# Mutating a nanobody against a HigA antidote protein

A tryptophan, with its broad indole ring, projects from a helix of the target, a HigA family addiction module antidote protein from Pseudomonadota. The site around it also takes in a tyrosine, an arginine and stretches of loop backbone. None of the binders described here was made or assayed, so every structure and binding effect is a prediction.

Target sequence: MHMHNPAHPGEILKDWLDDLDQTIAGFADRIDVSRTTMSKIINGHSRVTADVDLRLAAALGTTEGYWLRIQTQRDLWEAKQQARPNIQRLALAA

Starting nanobody: QVQLQESGGGLVQAGGSLRLSCAASGSISDLATAGWYRQAPGKQREFVAISGLIGTFAAGSVKGRFTISRDNAKNTVYLQMNSLEPEDTAVYYCNVDDGYDLYWGQGTQVTVSA

The two are predicted to dock like this:
């Protein structure tokens, strides 16, 4: 299924932290990630890395890779909204 | 491959309640991350509620009104929606992440009239 305008992982994380009454800074400290890095992820200025996904899984109980899979759907959709070059499929030898 | 099918949507007056169901075609692990999202026309799909290992959580806009739950025996995820408002009008999607893949349903329409 092609998803239109998928959710941003940072926005989901922000809503979740707000529900937990966690500040960005306090949560960053809890998972040993810099406050700047956490803020950038939440605001969409940095990507969730595998290391961060595993830290989130440990702290929040999400399945490992959950944040990466959400992010991938958003990233692919965003890339498809841009003009795409015409790239030829490799041909099999005759 | 797991397929998810939402049901329970419909037209309801403001202040009313609905219960959405998300049936999976196969077993959902107790460790899976399950969630509900919604999307109004022309808007970004937004988080509504999530159920994971440490408990359940809801977006601020629905906190106290919507509750996610699971029935493992039926391989079904639920969203109980109370005190519905016109702003809750959207297509509601469930998802399940089993640690390998993230599955989405096709959505169910919820329309809240004034």

Residues are numbered sequentially along each chain, not by an antibody scheme. The starting nanobody laid its framework against the target's N-terminal region, CDR2 against target Trp16, and CDR1 and CDR3 around target Thr63, Tyr66 and Arg69. Mutations always refer to the nanobody, and each variant was built on and compared with the incumbent, the best design up to that point.

## CDR2 and the neighbouring loops

The first variant, Gly52→Thr with Thr56→Asp in CDR2, was predicted to boost binding. Gly52 had only grazed target Gly61, whereas threonine packed against target Trp16 and Gly61 and hydrogen-bonded to the backbone of target Leu60. Position 56 stayed marginal to target Asp19, and binder Phe57 lost its packing there. Threonine, with both a methyl and a hydroxyl, was the likelier contributor, though this pair could not prove it. The variant became the incumbent.

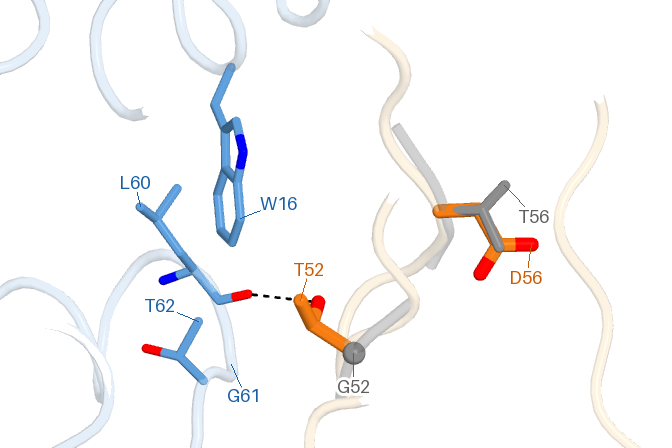
Gly52→Thr and Thr56→Asp with target Trp16, Leu60, Gly61 and Thr62; in close-ups, old side chains are gray, new ones orange and target residues blue. Each close-up shows one of several predicted models, with close polar atoms joined by dashes; a bond that most other predictions lack is treated as absent in the text.

With Gly99→Ile in CDR3, the modelled interface deteriorated. Like glycine, isoleucine merely brushed target Thr63, Glu64 and Arg69, while binder Asp97 lost its backbone hydrogen bond to Thr63. The branched side chain may have disturbed the loop without gaining any packing in return.

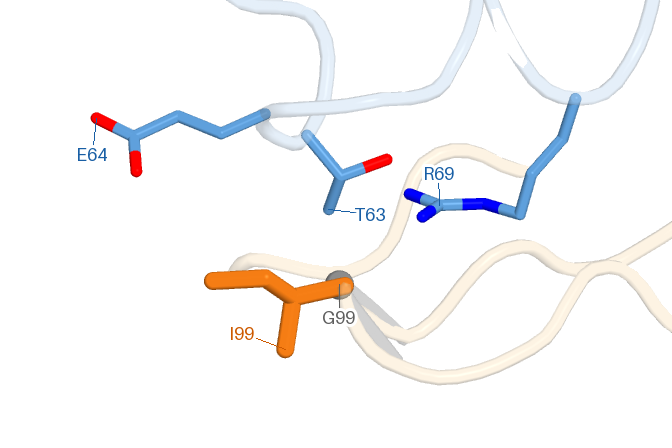
Gly99→Ile near target Thr63, Glu64 and Arg69.

Leu31→Ser together with Thr52→Asn was predicted to diminish binding. Position 31, in CDR1, remained peripheral. Asparagine kept the hydrogen bond to target Leu60 but no longer packed on target Trp16, and binder Phe47, Ile50 and Leu53 also lost contacts. Polarity alone seemed a poor substitute for threonine's mixed character.

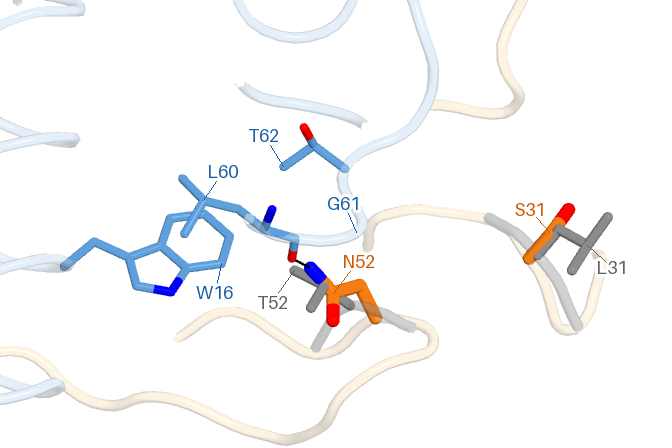
Thr52→Asn and Leu31→Ser, with target Trp16, Leu60, Gly61 and Thr62.

Combining Ile50→Phe, Asp56→Ile and Phe57→Tyr made the modelled interface deteriorate sharply. Ile50 had bridged target Trp16 and Tyr66, but phenylalanine reached only Trp16. Tyr57 held target Leu20 while losing Trp16, and Ile56 found no stable partner. Framework contacts shifted too, with losses at target His4, Asn5 and Ala7, suggesting that the bulkier CDR2 had displaced the nanobody.

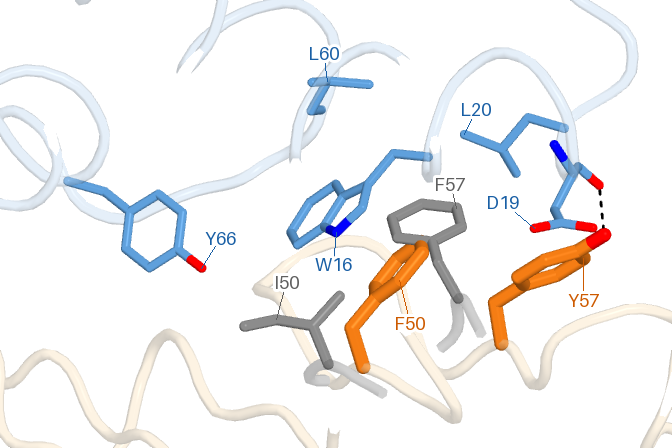
Phe57→Tyr and Ile50→Phe among target Trp16, Asp19, Leu20, Leu60 and Tyr66.

## The surface around target Thr63 and Tyr66

Asp97→Phe in CDR3 was predicted to diminish binding greatly. The aspartate had hydrogen-bonded to target Thr63 and formed a salt bridge with target Arg69. Phenylalanine packed along target Thr63, Gly65, Tyr66 and Arg69 but made neither polar interaction. Broader packing and new backbone hydrogen bonds nearby apparently could not replace a well-placed carboxylate.

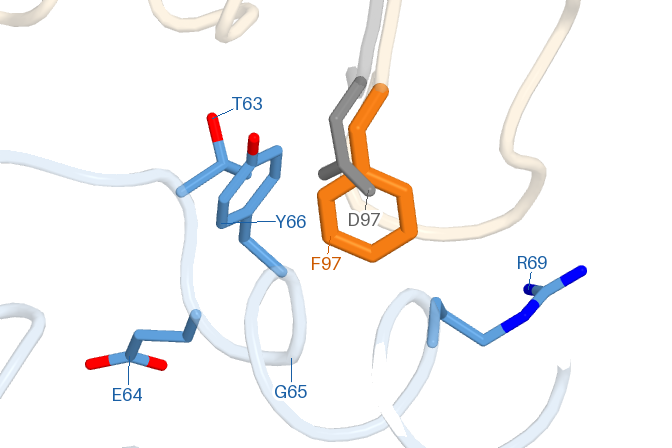
Asp97→Phe beside target Thr63, Glu64, Gly65, Tyr66 and Arg69.

Leu31→Ala with Ile54→Val left predicted binding essentially unchanged. Position 31 still only skimmed target Thr63, and valine packed on target Leu60 as isoleucine had. The removed carbons seemed dispensable, but the incumbent stayed.

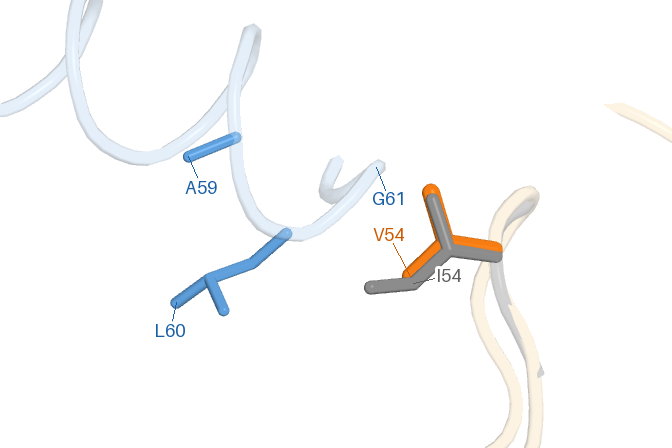
Ile54→Val next to target Ala59, Leu60 and Gly61.

For Thr33→Trp with Asp101→Asn, predicted binding fell steeply. Thr33, in CDR1, had hydrogen-bonded to both the side chain and backbone of target Thr63 and packed on target Tyr66, while Asp101 had been marginal. The variant could not be placed reliably on the target, so its contacts were unknown. An indole too large for threonine's space was a plausible cause.

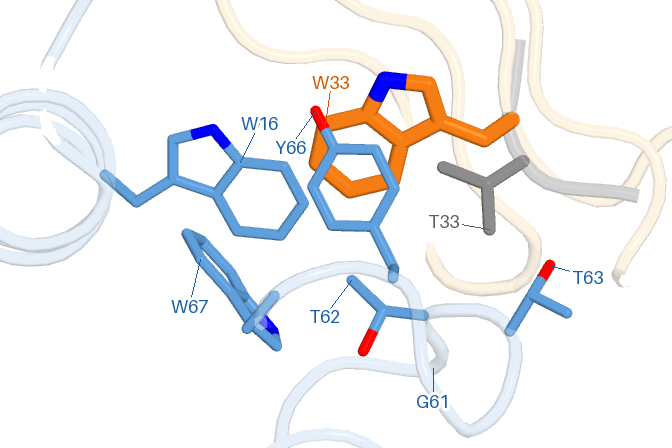
Thr33→Trp with target Trp16, Gly61, Thr62, Thr63, Tyr66 and Trp67.

Ile50→Phe and Gly99→Glu together were predicted to diminish binding substantially. This time phenylalanine touched target Ile12 as well as Trp16 and Tyr66, but binder Tyr37 lost target Ala7, and binder Gln44 lost its hydrogen bonds to target Glu11 and Arg74. Glu99 gained contacts with target Thr63 and Arg69 yet sat close to the like charge of target Glu64. Crowding, repulsion or both could have been responsible.

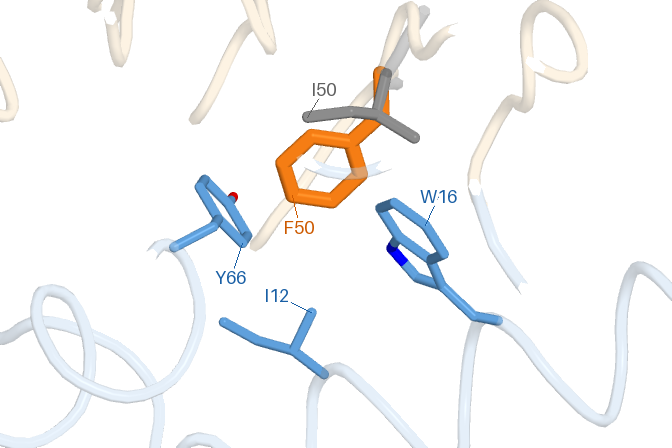
Ile50→Phe against target Ile12, Trp16 and Tyr66.

The CDR3 combination Asp97→Ser, Asp101→Tyr and Leu102→Ala brought a large deterioration in the modelled interface. Serine reduced the salt bridge with target Arg69 to a hydrogen bond and stopped packing on target Tyr66. Alanine gave up leucine's packing on target Arg69 and Ile70, and Tyr101 stayed at the edge. The loop had lost charge pairing and nonpolar contact at once, so their costs could not be separated.

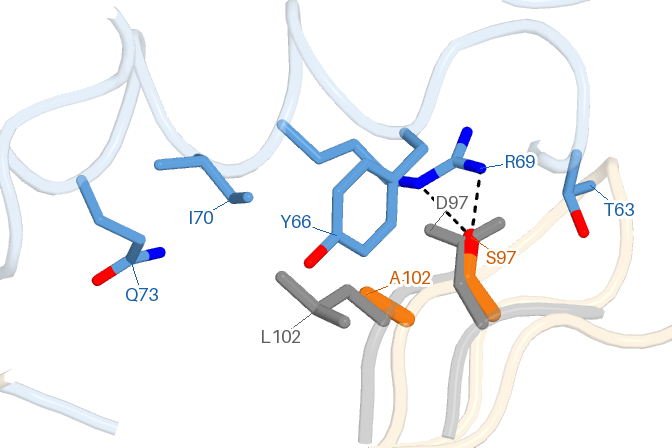
Asp97→Ser and Leu102→Ala with target Thr63, Tyr66, Arg69, Ile70 and Gln73.

## The CDR2 tip and the rim of the interface

Leu53→His made no appreciable difference to predicted binding. Leucine had packed on target Gly61 and shared a backbone hydrogen bond with it, and histidine likewise packed there and bonded to the Gly61 backbone. Small gains and losses elsewhere apparently balanced, and the incumbent was kept.

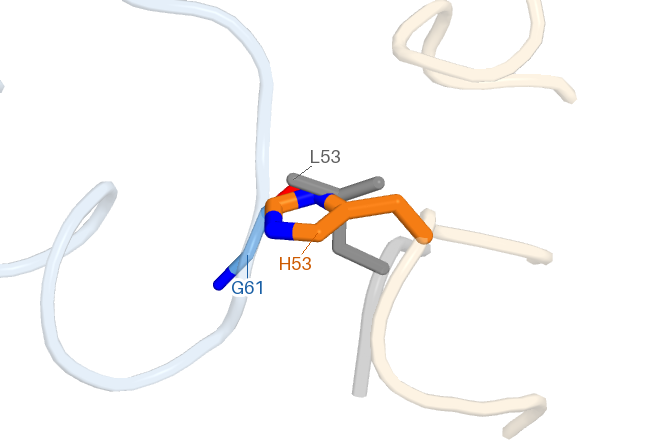
Leu53→His at target Gly61.

With Leu53→Ile, the modelled interface held level. Isoleucine kept the packing on target Gly61 but lost the backbone hydrogen bond, while binder Thr52 gained contact with target Thr62. Facing a residue with no side chain, position 53 seemed to have little shape to match. This mutation was not adopted.

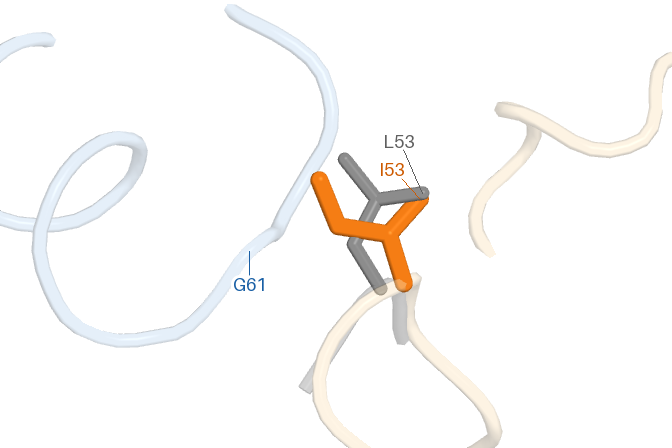
Leu53→Ile at target Gly61.

Asp56→Gly, Tyr100→Ile and Leu102→Lys were jointly predicted to diminish binding severely. Gly56 had no lasting contact and position 100 remained marginal. Lysine still packed on target Arg69 and Ile70, but brought a positive charge toward the arginine, which may have been unfavourable. The framework also lost contacts with target Ala7 and Arg74.

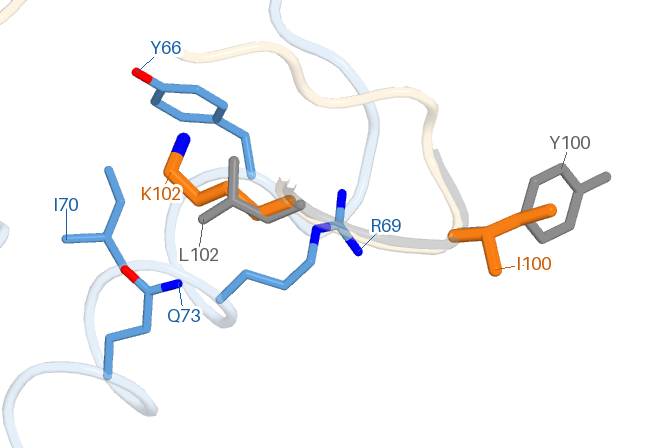
Leu102→Lys and Tyr100→Ile near target Tyr66, Arg69, Ile70 and Gln73.

The modelled interface deteriorated with Ile54→Thr and Asp98→Asn. Threonine kept the packing on target Leu60 and added a hydrogen bond to its backbone. Position 98 still hardly reached target Thr63, but neighbouring binder Asp97 lost its backbone hydrogen bond there. The contacts did not clearly explain the result, and the added bond was no guarantee of a predicted gain.

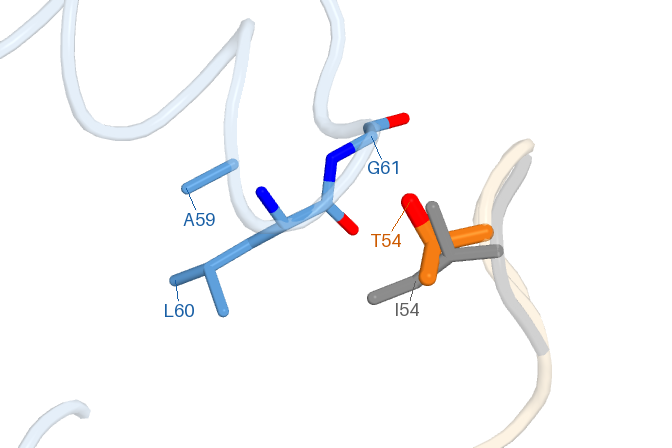
Ile54→Thr next to target Ala59, Leu60 and Gly61.

Ala32→Val with Asp101→Gln was predicted to leave binding about where it was. Before and after, these positions only grazed target Thr63 and Arg69 respectively, which probably explained their tolerance. The incumbent remained.

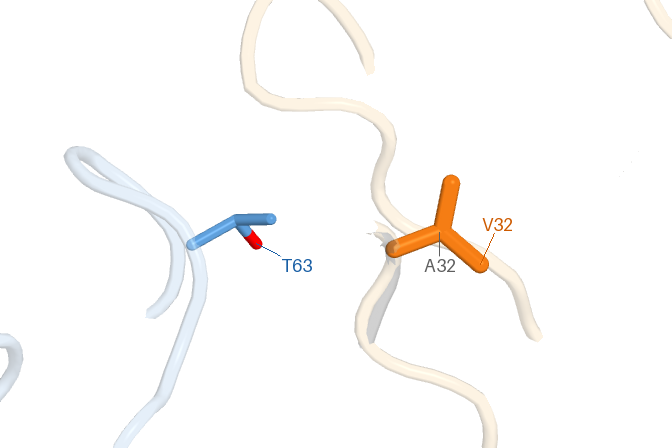
Ala32→Val near target Thr63.

## The helices bearing target Tyr66 and Trp16

Leu102→Met was predicted to boost binding. Methionine preserved leucine's packing on target Arg69 and Ile70 and extended it to target Tyr66. Its longer, flexible, uncharged side chain appeared to follow this helical surface more closely. The variant became the incumbent.

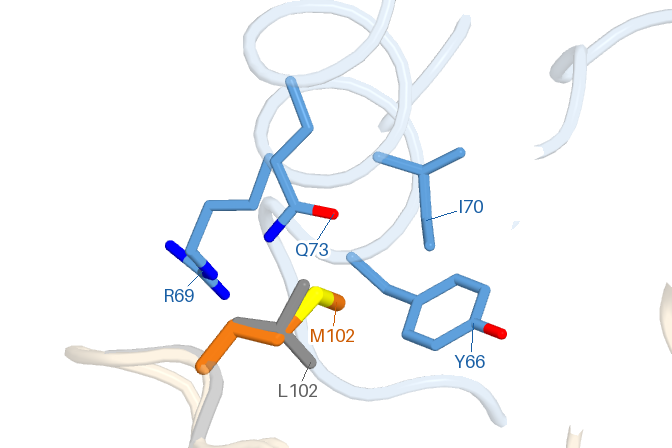
Leu102→Met against target Tyr66, Arg69, Ile70 and Gln73.

On introducing Ile54→Val, Asp56→Thr and Ala58→Tyr, the modelled interface improved. Valine kept the contact with target Leu60, and Tyr58 kept alanine's backbone hydrogen bond to target Asp19. Restoring Thr56 removed a negative charge near that aspartate, and binder Lys63 gained a hydrogen bond to the Asp19 backbone. Either effect might have helped, but no single mutation could be credited. All three were carried forward.

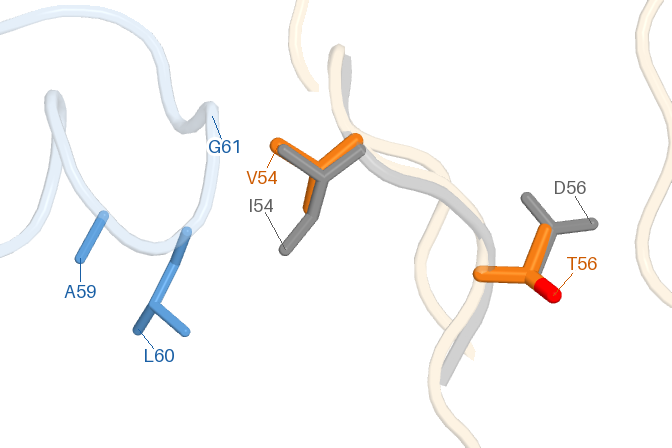
Ile54→Val and Asp56→Thr, with target Ala59, Leu60 and Gly61.

The reversion Thr52→Gly was predicted to diminish binding. It removed the packing on target Trp16, Gly61 and Thr62 and the hydrogen bond to target Leu60, leaving only a faint touch on Gly61. Made alone, it showed that threonine contributed in its own right to the modelled interface.

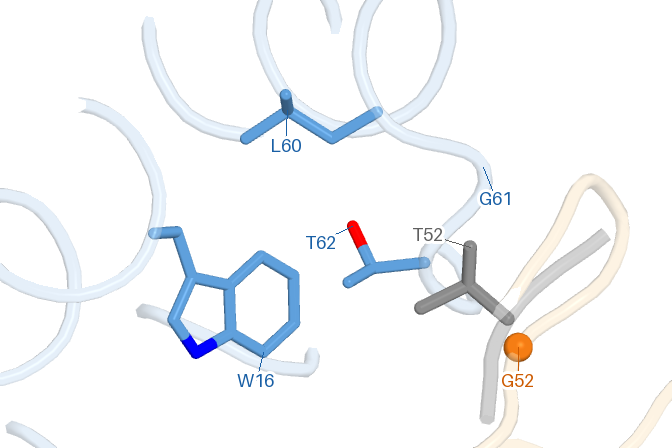
Thr52→Gly with target Trp16, Leu60, Gly61 and Thr62.

Ile50→Leu, Gly99→Ser and Met102→Glu caused the modelled interface to deteriorate markedly. Leucine retained target Trp16 and Tyr66, and Ser99 added hydrogen bonds to target Glu64 and Arg69. Glutamate lost methionine's packing on target Tyr66 and Ile70 and formed no salt bridge with Arg69. It bonded instead to target Gln73, which binder Trp104 ceased to hydrogen-bond. The lost nonpolar contact was a likely, though not isolated, cause.

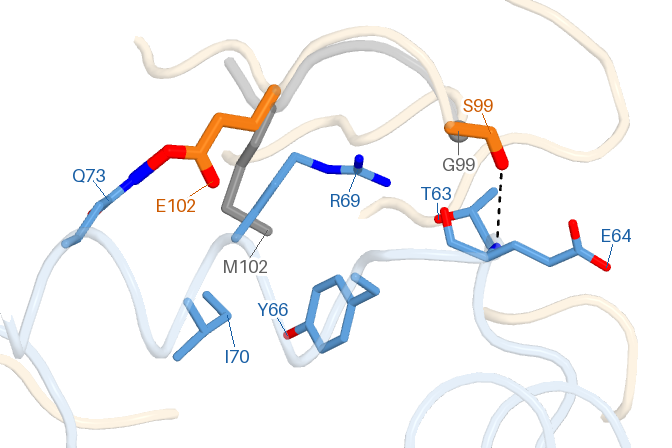
Met102→Glu and Gly99→Ser with target Thr63, Glu64, Tyr66, Arg69, Ile70 and Gln73.

Thr33→Ser left the modelled interface much as it was. Serine reproduced the hydrogen bonds to target Thr63 and the packing on target Tyr66, suggesting that threonine's methyl was dispensable here. The incumbent was retained.

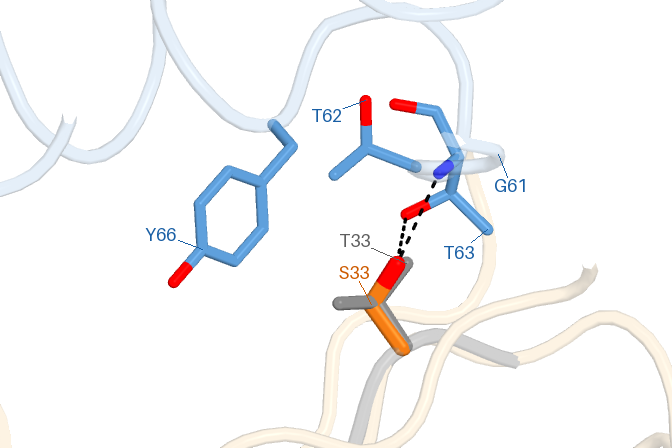
Thr33→Ser with target Gly61, Thr62, Thr63 and Tyr66.

## The complete interface

The best design carried Gly52→Thr, Ile54→Val, Ala58→Tyr and Leu102→Met. Its interface was modelled with confidence, and it was predicted to bind far better than the starting nanobody.

Final nanobody: QVQLQESGGGLVQAGGSLRLSCAASGSISDLATAGWYRQAPGKQREFVAISTLVGTFYAGSVKGRFTISRDNAKNTVYLQMNSLEPEDTAVYYCNVDDGYDMYWGQGTQVTVSA

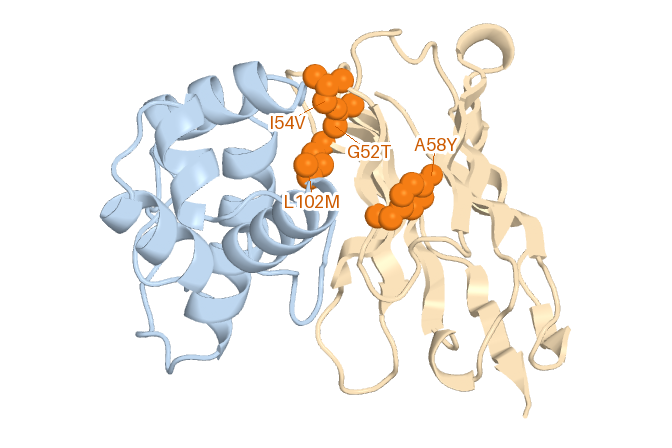
The final complex, with the target pale blue, the binder pale orange and side chains that differ from the start as orange spheres.

The predictions favoured close-fitting, moderately sized side chains around target Trp16 and Tyr66: isoleucine at binder position 50, threonine at 52 and methionine at 102, with Phe57 covering Trp16 and Leu20. Target Thr63 and Arg69 suited a small hydroxyl residue at binder position 33 and aspartate at 97. Binder position 54 accepted valine or isoleucine against target Leu60, while 53 and the rim positions 31, 32 and 101 tolerated some variation. Framework residues Tyr37, Gln39, Gln44, Arg45, Phe47, Lys63 and Trp104, never mutated, supplied the rest of the hold.

The predictions argued against losing Asp97, shrinking Thr52 or replacing Gly99 with isoleucine. On the weaker evidence of combined mutations, they also discouraged aromatic bulk at binder positions 33 and 50, a charged or very small residue at 102, and an acidic side chain near target Glu64.